# Nanobody swaps against an HTH cro/C1-type protein

The target is an HTH cro/C1-type domain-containing protein from Clostridia.

Target sequence: MKNRIAEYRKKAGMSQDQLSKKIGISRPYLSDIERGIKIPGAIIVKKICNILKTNFEALFFTEDVHYSEHILLKTAGRER

Starting nanobody (numbered sequentially): QVQLQESGGGLVQAGGSLRLSCAASGRTSSIFVIGWFRQAPGKEREFVAAIFWKAGITNYADSVKGRFTISRDNAKNTVYLQMNSLKPEDTAVYYCAAMDDSTIYGTYDYWGQGTQVTVSS

This is the structural model for those sequences.
Amino acid sequence: MKNRIAEYRKKAGMSQDQLSKKIGISRPYLSDIERGIKIPGAIIVKKICNILKTNFEALFFTEDVHYSEHILLKTAGRER
Amino acid sequence: QVQLQESGGGLVQAGGSLRLSCAASGRTSSIFVIGWFRQAPGKEREFVAAIFWKAGITNYADSVKGRFTISRDNAKNTVYLQMNSLKPEDTAVYYCAAMDDSTIYGTYDYWGQGTQVTVSS
């Protein structure tokens, strides 16, 4: 699950250790979430949004900057 | 409690397309995420794609990005996985799964029975 949690964490001047302690999770689990390897549950998402002073859409709505994938996503999204 | 039922699997030639469906029933208002997973013989189950139930935001594994599209029909409580440009390595049993909106960790509480997708060269 791609996300912008690491981006918003760094903007807030926080290490992974600091953020994971504030959430109440392990630093390795936070690292897996930031890398998109693991999906956080709804409770952890709410905590992240509150701590980083942002919202769900800002964290999980990501534009793919890889040109070939970006072209295909534009085509799929336009049918809605 | 949520029940999930997959359909739309089958045999297809490489380069072909299939659309999988995941029909959700029961307490569907408590769903946070619907995800698609797949498991090939002798391999671990892997993440394919997910859609956030209410927000409609989608996310994909790198291996399927640009080829697969996850979508939702709110009127039918159904999630679709459109699979284009299929490859033999996409051969697997595909499962849909639901994560409840009270889940602390990213565990999926409800699982479908699976549908077989076979891609021949």
């Amino acid at each position: 699950m791609k996300n912008r949690i690491a981006e918003y964490r760094k903007k807030a001047g926080m290490s992974q250790d600091q953020l994971s302690k504030k959430i109440g999770i392990s630093r390795p689990y936070l690292s897996d979430i930031e890398r998109g390897i693991k999906i956080p549950g709804a409770i952890i998402v709410k905590k992240i949004c509150n701590i980083l002073k942002t919202n769900f859409e800002a964290l999980f709505f990501t534009e793919d900057v890889h040109y070939s994938e970006h072209i295909l996503l534009k085509t799929a999204g336009r049918e809605r | 409690q949520v029940q999930l039922q997959e359909s739309g699997g089958g045999l297809v030639q490489a380069g072909g397309s299939l659309r999988l469906s995941c029909a959700a029933s029961g307490r569907t208002s408590s769903i946070f995420v619907i995800g698609w997973f797949r498991q090939a013989p002798g391999k671990e189950r892997e993440f394919v794609a997910a859609i956030f139930w209410k927000a409609g935001i989608t996310n994909y594994a790198d291996s399927v990005k640009g080829r697969f599209t996850i979508s939702r029909d709110n009127a039918k409580n159904t999630v679709y996985l459109q699979m284009n440009s299929l490859k033999p390595e996409d051969t697997a049993v595909y499962y849909c799964a639901a994560m409840d909106d009270s889940t602390i960790y990213g565990t999926y509480d409800y699982w479908g029975q699976g549908t077989q997708v076979t891609v021949s060269s």

All structures and outcomes here are computed, and none has been tested experimentally.

## CDR2 and its CDR3 partners

Binder Asn59 rests on target Met1 and Lys2 and hydrogen-bonds to the Lys2 backbone. What does Asn59Glu do?

Prediction: The effect is negative. The mutant cannot be placed reliably, suggesting that charge suits this backbone-facing position poorly.

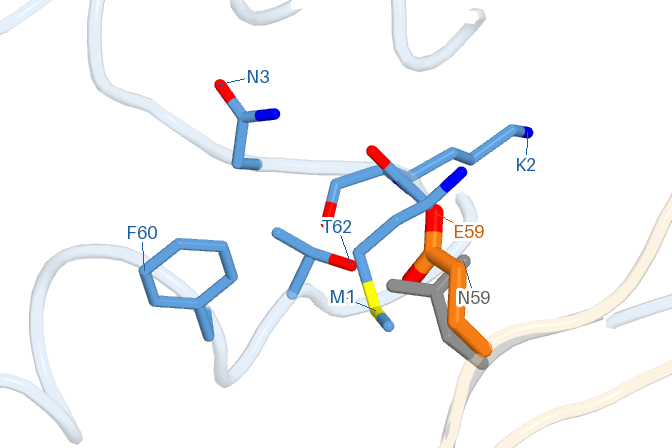
Asn59Glu on the earlier pose near target Met1, Lys2 and Phe60, with the old side chain gray, the new orange and the target blue. Throughout, dashed lines are the polar contacts of just the one model drawn; some don't hold up in repeat predictions, and the text doesn't count them.

What about Asn59Asp/Asp101Asn/Ser102Gly/Tyr105Ile? Besides Asn59's contacts, binder Asp101 and Ser102 graze target Ala42 and Ile43 respectively, while Tyr105 lies against target Tyr29 and Ile44.

Prediction: This mutant is inferior by the score. Its pose is uncertain, and no single swap can be blamed.

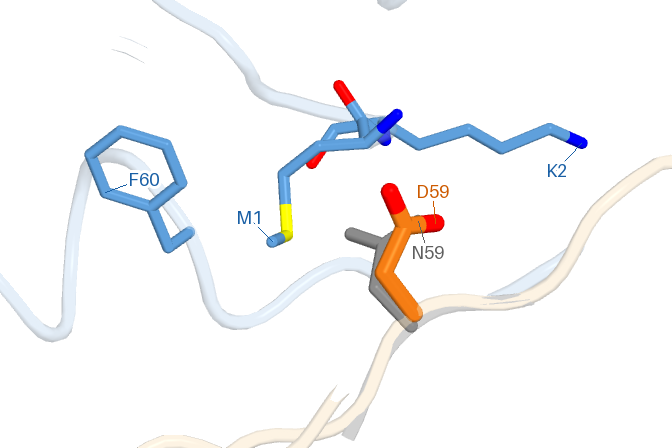
Asn59Asp overlaid on the earlier pose, beside target Met1, Lys2 and Phe60.

Binder Ile57 sits against target Phe56, Glu57, Phe60 and Phe61. How does Ile57Val fare?

Prediction: The swap is beneficial, and this mutant becomes the current lead. Valine keeps all those partners except Phe56. A smaller hydrophobic side chain may fit this aromatic patch more comfortably.

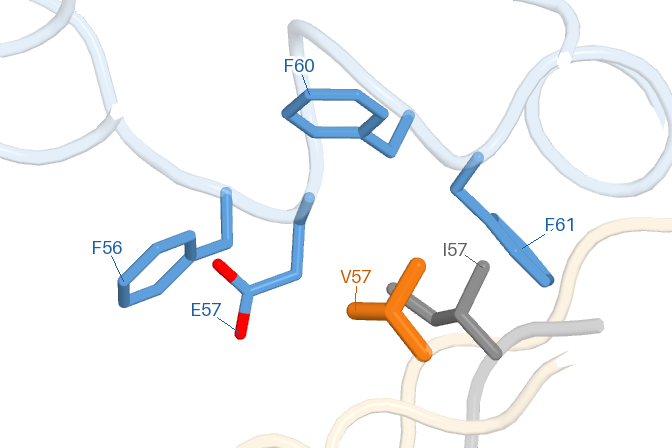
Ile57Val with target Phe56, Glu57, Phe60 and Phe61.

Binder Asn59 now touches target Met1 and hydrogen-bonds to the Lys2 and Phe60 backbones. What follows from Asn59Tyr?

Prediction: The swap is neutral and is not kept. Tyrosine lies against target Lys2 and retains that backbone bond, but binder Asp62 loses its salt bridge to Lys2. Gains and losses may cancel.

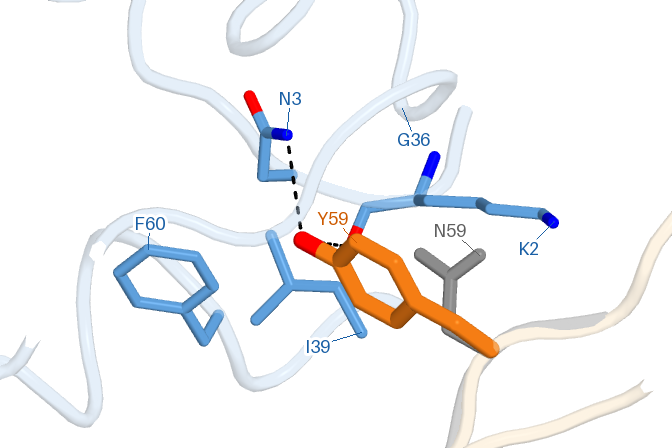
Asn59Tyr near target Lys2, Gly36, Ile39 and Phe60, with the old binder laid onto the new pose.

## Around the target's Tyr29 and Lys38–Gly41 loop

The backbone of binder Gly106 hydrogen-bonds to target Tyr29 and the Ile39 backbone. What comes of Gly106Asp?

Prediction: It is expected to reduce affinity. No dependable pose emerges; in this arrangement, the loop may lack room for a side chain.

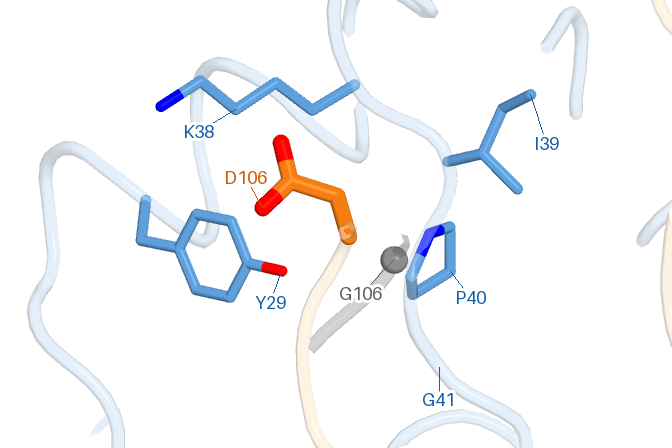
Gly106Asp amid target Tyr29, Lys38 and Ile39.

How does Phe32Trp/Asn59Tyr/Ile104Tyr/Gly106Asp compare? Binder Asn59 and Gly106 sit as just described, and Phe32 touches target Ala42, Val45 and Phe56. Binder Ile104 meets target Ile43 and Ile44 and shares a backbone bond with Gly41.

Prediction: The effect is strongly positive, giving a new current lead with a shifted pose. Trp32 adds contact with target Gly41 and a hydrogen bond to the Pro40 backbone, while Tyr59 reaches target Gly36 and Ile39. Tyr104 extends to target Ile25 and hydrogen-bonds to Lys47 and the Ile23 backbone. Asp106 hydrogen-bonds to target Tyr29 and forms a salt bridge with Lys38. Neither Tyr59 nor Asp106 helps alone, so context seems to matter, but no individual swap can take the credit.

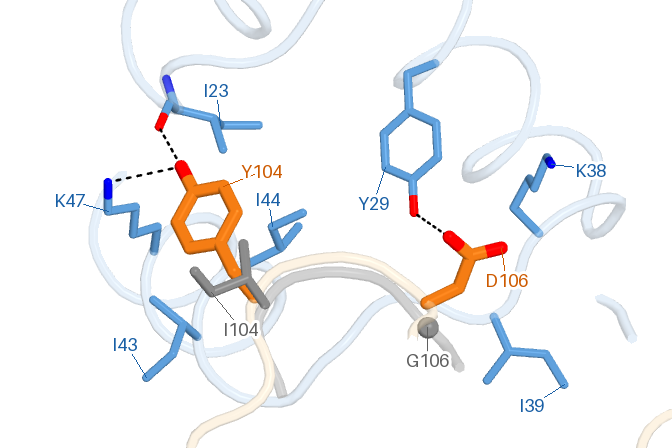
Ile104Tyr and Gly106Asp with target Ile23, Tyr29, Lys38 and Lys47.

Binder Asp109 has no persistent target contact. Does Asp109Ser matter?

Prediction: The effect is neutral, so Asp109 stays. Serine also makes no lasting contact, which probably explains the result.

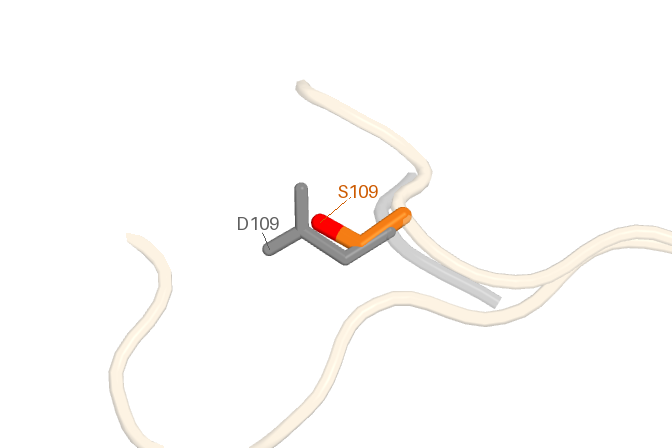
Asp109Ser, with no target residue close enough to draw.

Binder Asp106 engages target Tyr29 and Lys38. What happens with Asp106Tyr?

Prediction: The swap is strongly deleterious, leaving no trustworthy pose. Tyrosine cannot form the salt bridge, and its ring may crowd the site.

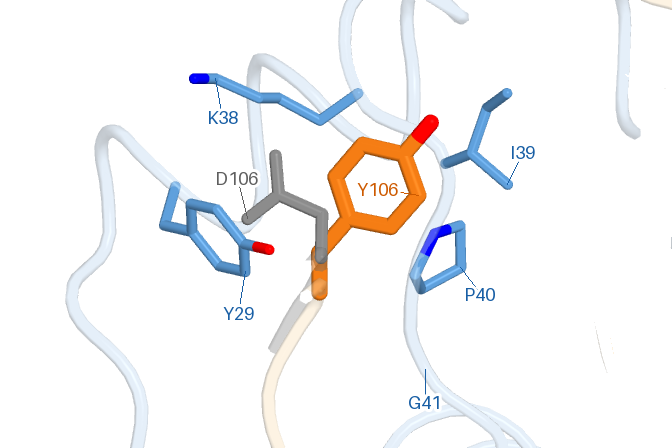
Asp106Tyr overlaid on the earlier pose, near target Tyr29, Lys38 and Ile39.

## The target's phenylalanine patch

Binder Phe52 nestles among target Met1, Ile39, Phe56 and Phe60. What is the effect of Phe52Trp?

Prediction: It is negative. Tryptophan keeps those partners and adds Pro40, but the pose moves and binder Tyr59 loses target Gly36. The larger ring may displace its neighbours.

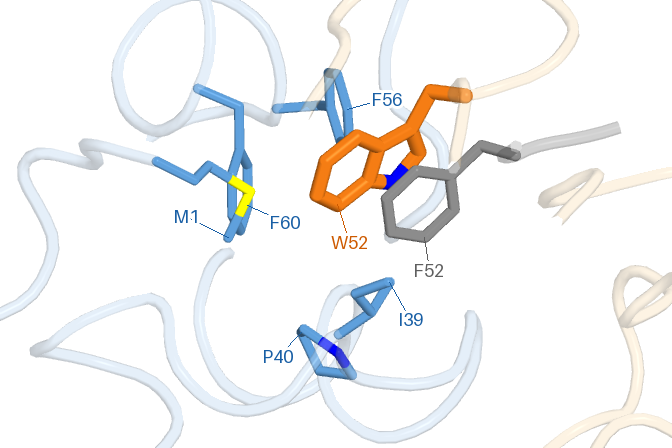
Phe52Trp with target Ile39, Pro40, Phe56 and Phe60.

Binder Val57 leans on target Phe60 and Phe61. How does Val57Glu perform?

Prediction: It is expected to reduce affinity sharply. Only the Phe61 contact remains, probably because a carboxylate is costly to bury against aromatic rings.

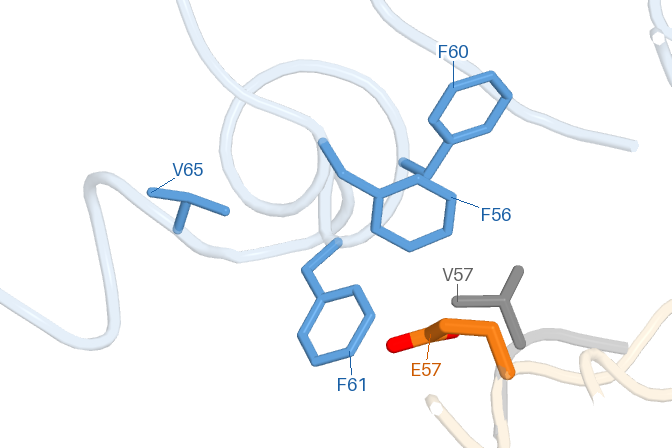
Val57Glu beside target Phe56, Phe60 and Phe61.

Binder Ala55 touches target Phe56 and Phe61. What does Ala55Gly bring?

Prediction: Superior by the score, this mutant becomes the current lead. Glycine only brushes those rings, but binder Lys54 now reaches target Phe56. Binder Val57 trades target Phe61 for Lys2 and gains a backbone bond with Phe60, while binder Asp106 loses its hydrogen bonds to target Tyr29. Removing the methyl group may let CDR2 settle differently.

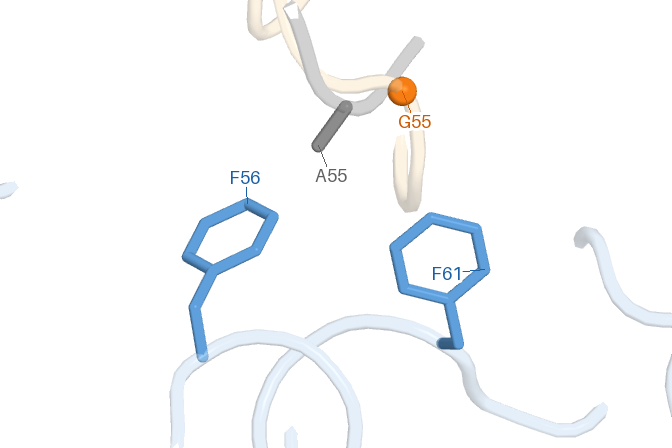
Ala55Gly beside target Phe56 and Phe61.

## Across the three binding loops

Binder Tyr105 lies against target Ile25, Tyr29 and Ile44. What does Tyr105Val change?

Prediction: The swap is deleterious. Valine holds no lasting contact and appears too short to span this surface. Binder Thr58 also loses its hydrogen bond to target Lys2.

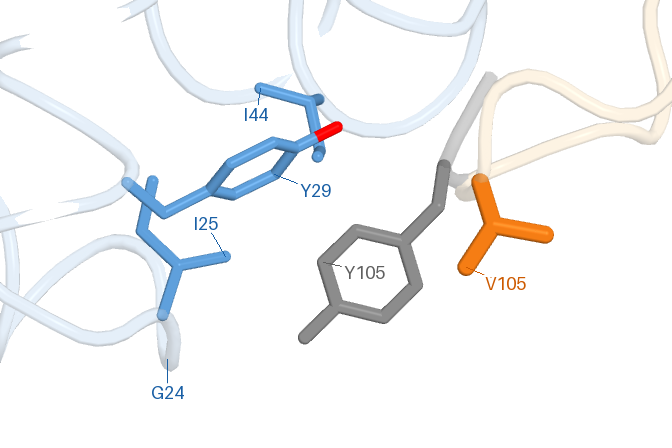
Tyr105Val with target Ile25, Tyr29 and Ile44.

Binder Ile34 makes no consistent target contact. What about Ile34Val?

Prediction: The score hardly moves, and Ile34 stays. Valine likewise remains out of contact, the likely reason, although binder Val33 now touches target Ile39.

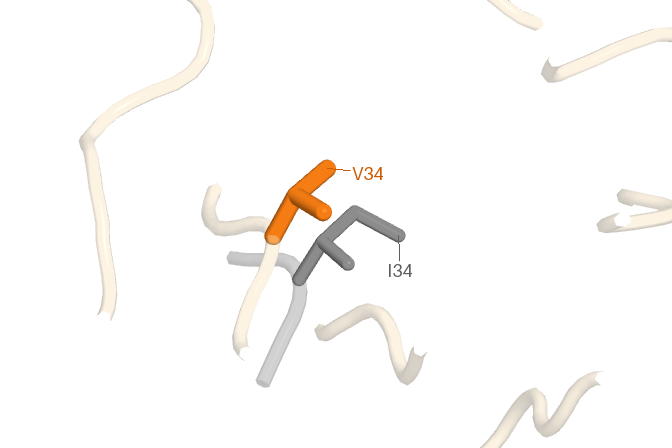
Ile34Val, with no target residue within drawing range.

How does Phe52Arg/Tyr59Arg/Thr103Asn/Tyr104Leu fare? Binder Phe52 touches target Ile39, Phe56 and Phe60, and Tyr59 meets target Gly36 and Ile39. Binder Thr103 makes backbone bonds with target Ala42 and Ile43, while Tyr104 spans target Ile23 to Lys47.

Prediction: The effect is strongly negative, and the pose is unresolved. Charges on hydrophobic surfaces and the loss of three rings could both contribute.

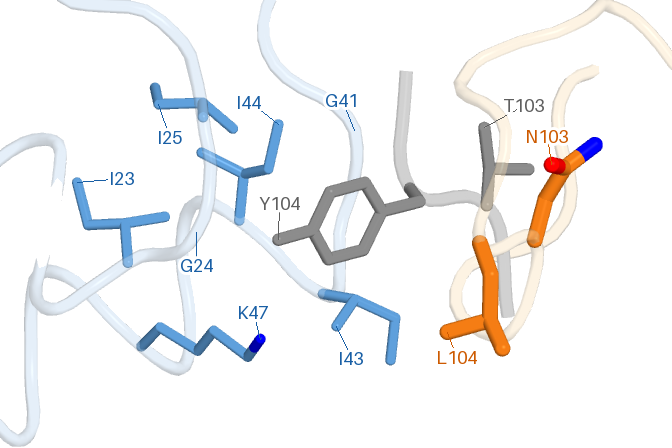
Tyr104Leu and Thr103Asn overlaid on the earlier pose, near target Ile23, Ile43, Ile44 and Lys47.

Binder Tyr104 covers target Ile25, Ile43, Ile44 and Lys47, and hydrogen-bonds to Ile23, Gly41 and Lys47. What results from Tyr104Asp?

Prediction: The mutant is far inferior by the score. Aspartate keeps only the Gly41 backbone bond and the Ile43 contact, forming no salt bridge with Lys47. It seems too short and polar for this isoleucine-rich surface.

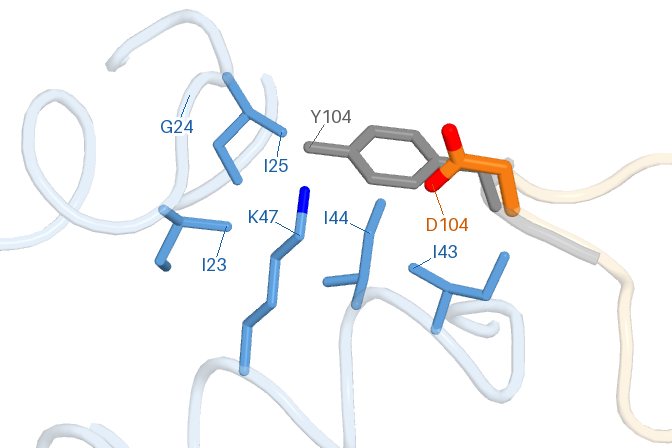
Tyr104Asp with target Ile25, Ile43, Ile44 and Lys47.

What does Gly55Phe/Thr58Glu/Tyr105Ala/Asp106Leu do? Binder Gly55 skims target Phe56 and Phe61, and the Thr58 backbone bonds to target Lys2. Binder Tyr105 covers target Ile25, Tyr29 and Ile44, while Asp106 now only grazes target Tyr29, Lys38 and Ile39.

Prediction: The combination is expected to reduce affinity greatly. In a shifted pose, Phe55 and Leu106 engage the residues their predecessors brushed, and Glu58 reaches target His66 and Ser68. Ala105 makes only faint contact, and binder Val57 loses its backbone bond with target Phe60. These losses may outweigh the gains, though the swaps cannot be separated.

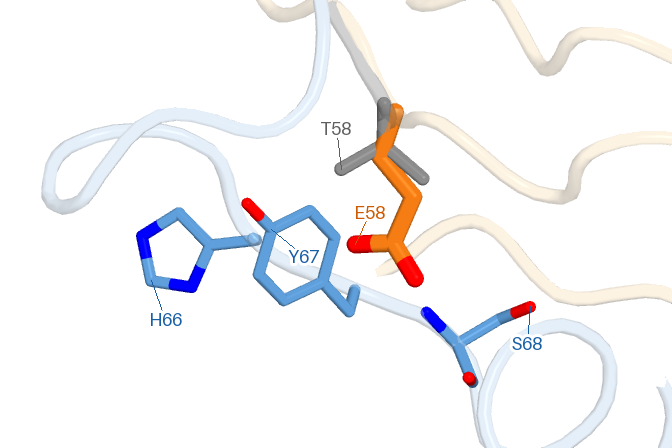
Thr58Glu near target His66, Tyr67 and Ser68, with the old binder laid onto the new pose.

## What this target wants

The best design carries Phe32Trp/Ala55Gly/Ile57Val/Asn59Tyr/Ile104Tyr/Gly106Asp. It is predicted to be far superior to the start, with a confidently modelled interface.

Final sequence: QVQLQESGGGLVQAGGSLRLSCAASGRTSSIWVIGWFRQAPGKEREFVAAIFWKGGVTYYADSVKGRFTISRDNAKNTVYLQMNSLKPEDTAVYYCAAMDDSTYYDTYDYWGQGTQVTVSS

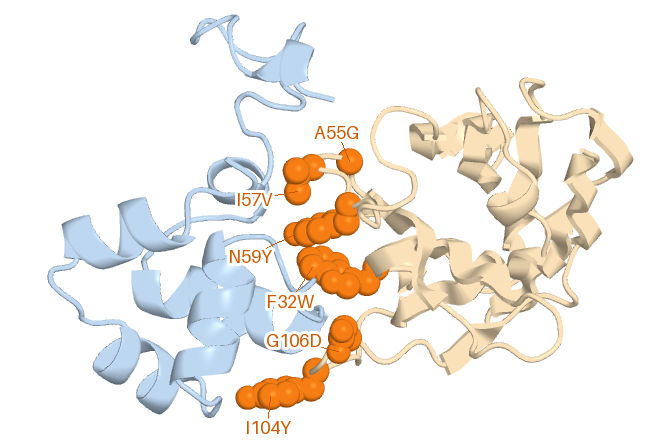
The final complex, with the target pale blue, the binder pale orange and the changed side chains as orange spheres.

The predictions favor aromatic side chains on the target's hydrophobic surfaces. Binder Tyr104 and Tyr105 cover the region around target Ile25, Tyr29, Ile43 and Ile44, with backbone bonds from binder 103 and 104 to target Gly41–Ile43. Binder Trp32 covers target Ala42, Val45 and Phe56, though its contribution is not isolated. Target Ile39 draws together binder Phe47, Phe52, Tyr59 and Met99.

Near target Phe56 and Phe60, the predictions favor restraint: phenylalanine rather than tryptophan at binder 52, glycine at 55 and valine at 57. Aspartate at binder 106 is favored only alongside other swaps, and its final contacts are faint.

The predictions argue against acidic side chains at binder 57, 59 and 104, a shortened side chain at 105 and tyrosine at 106. Positions without target contact, such as binder 34 and 109, appear to offer little.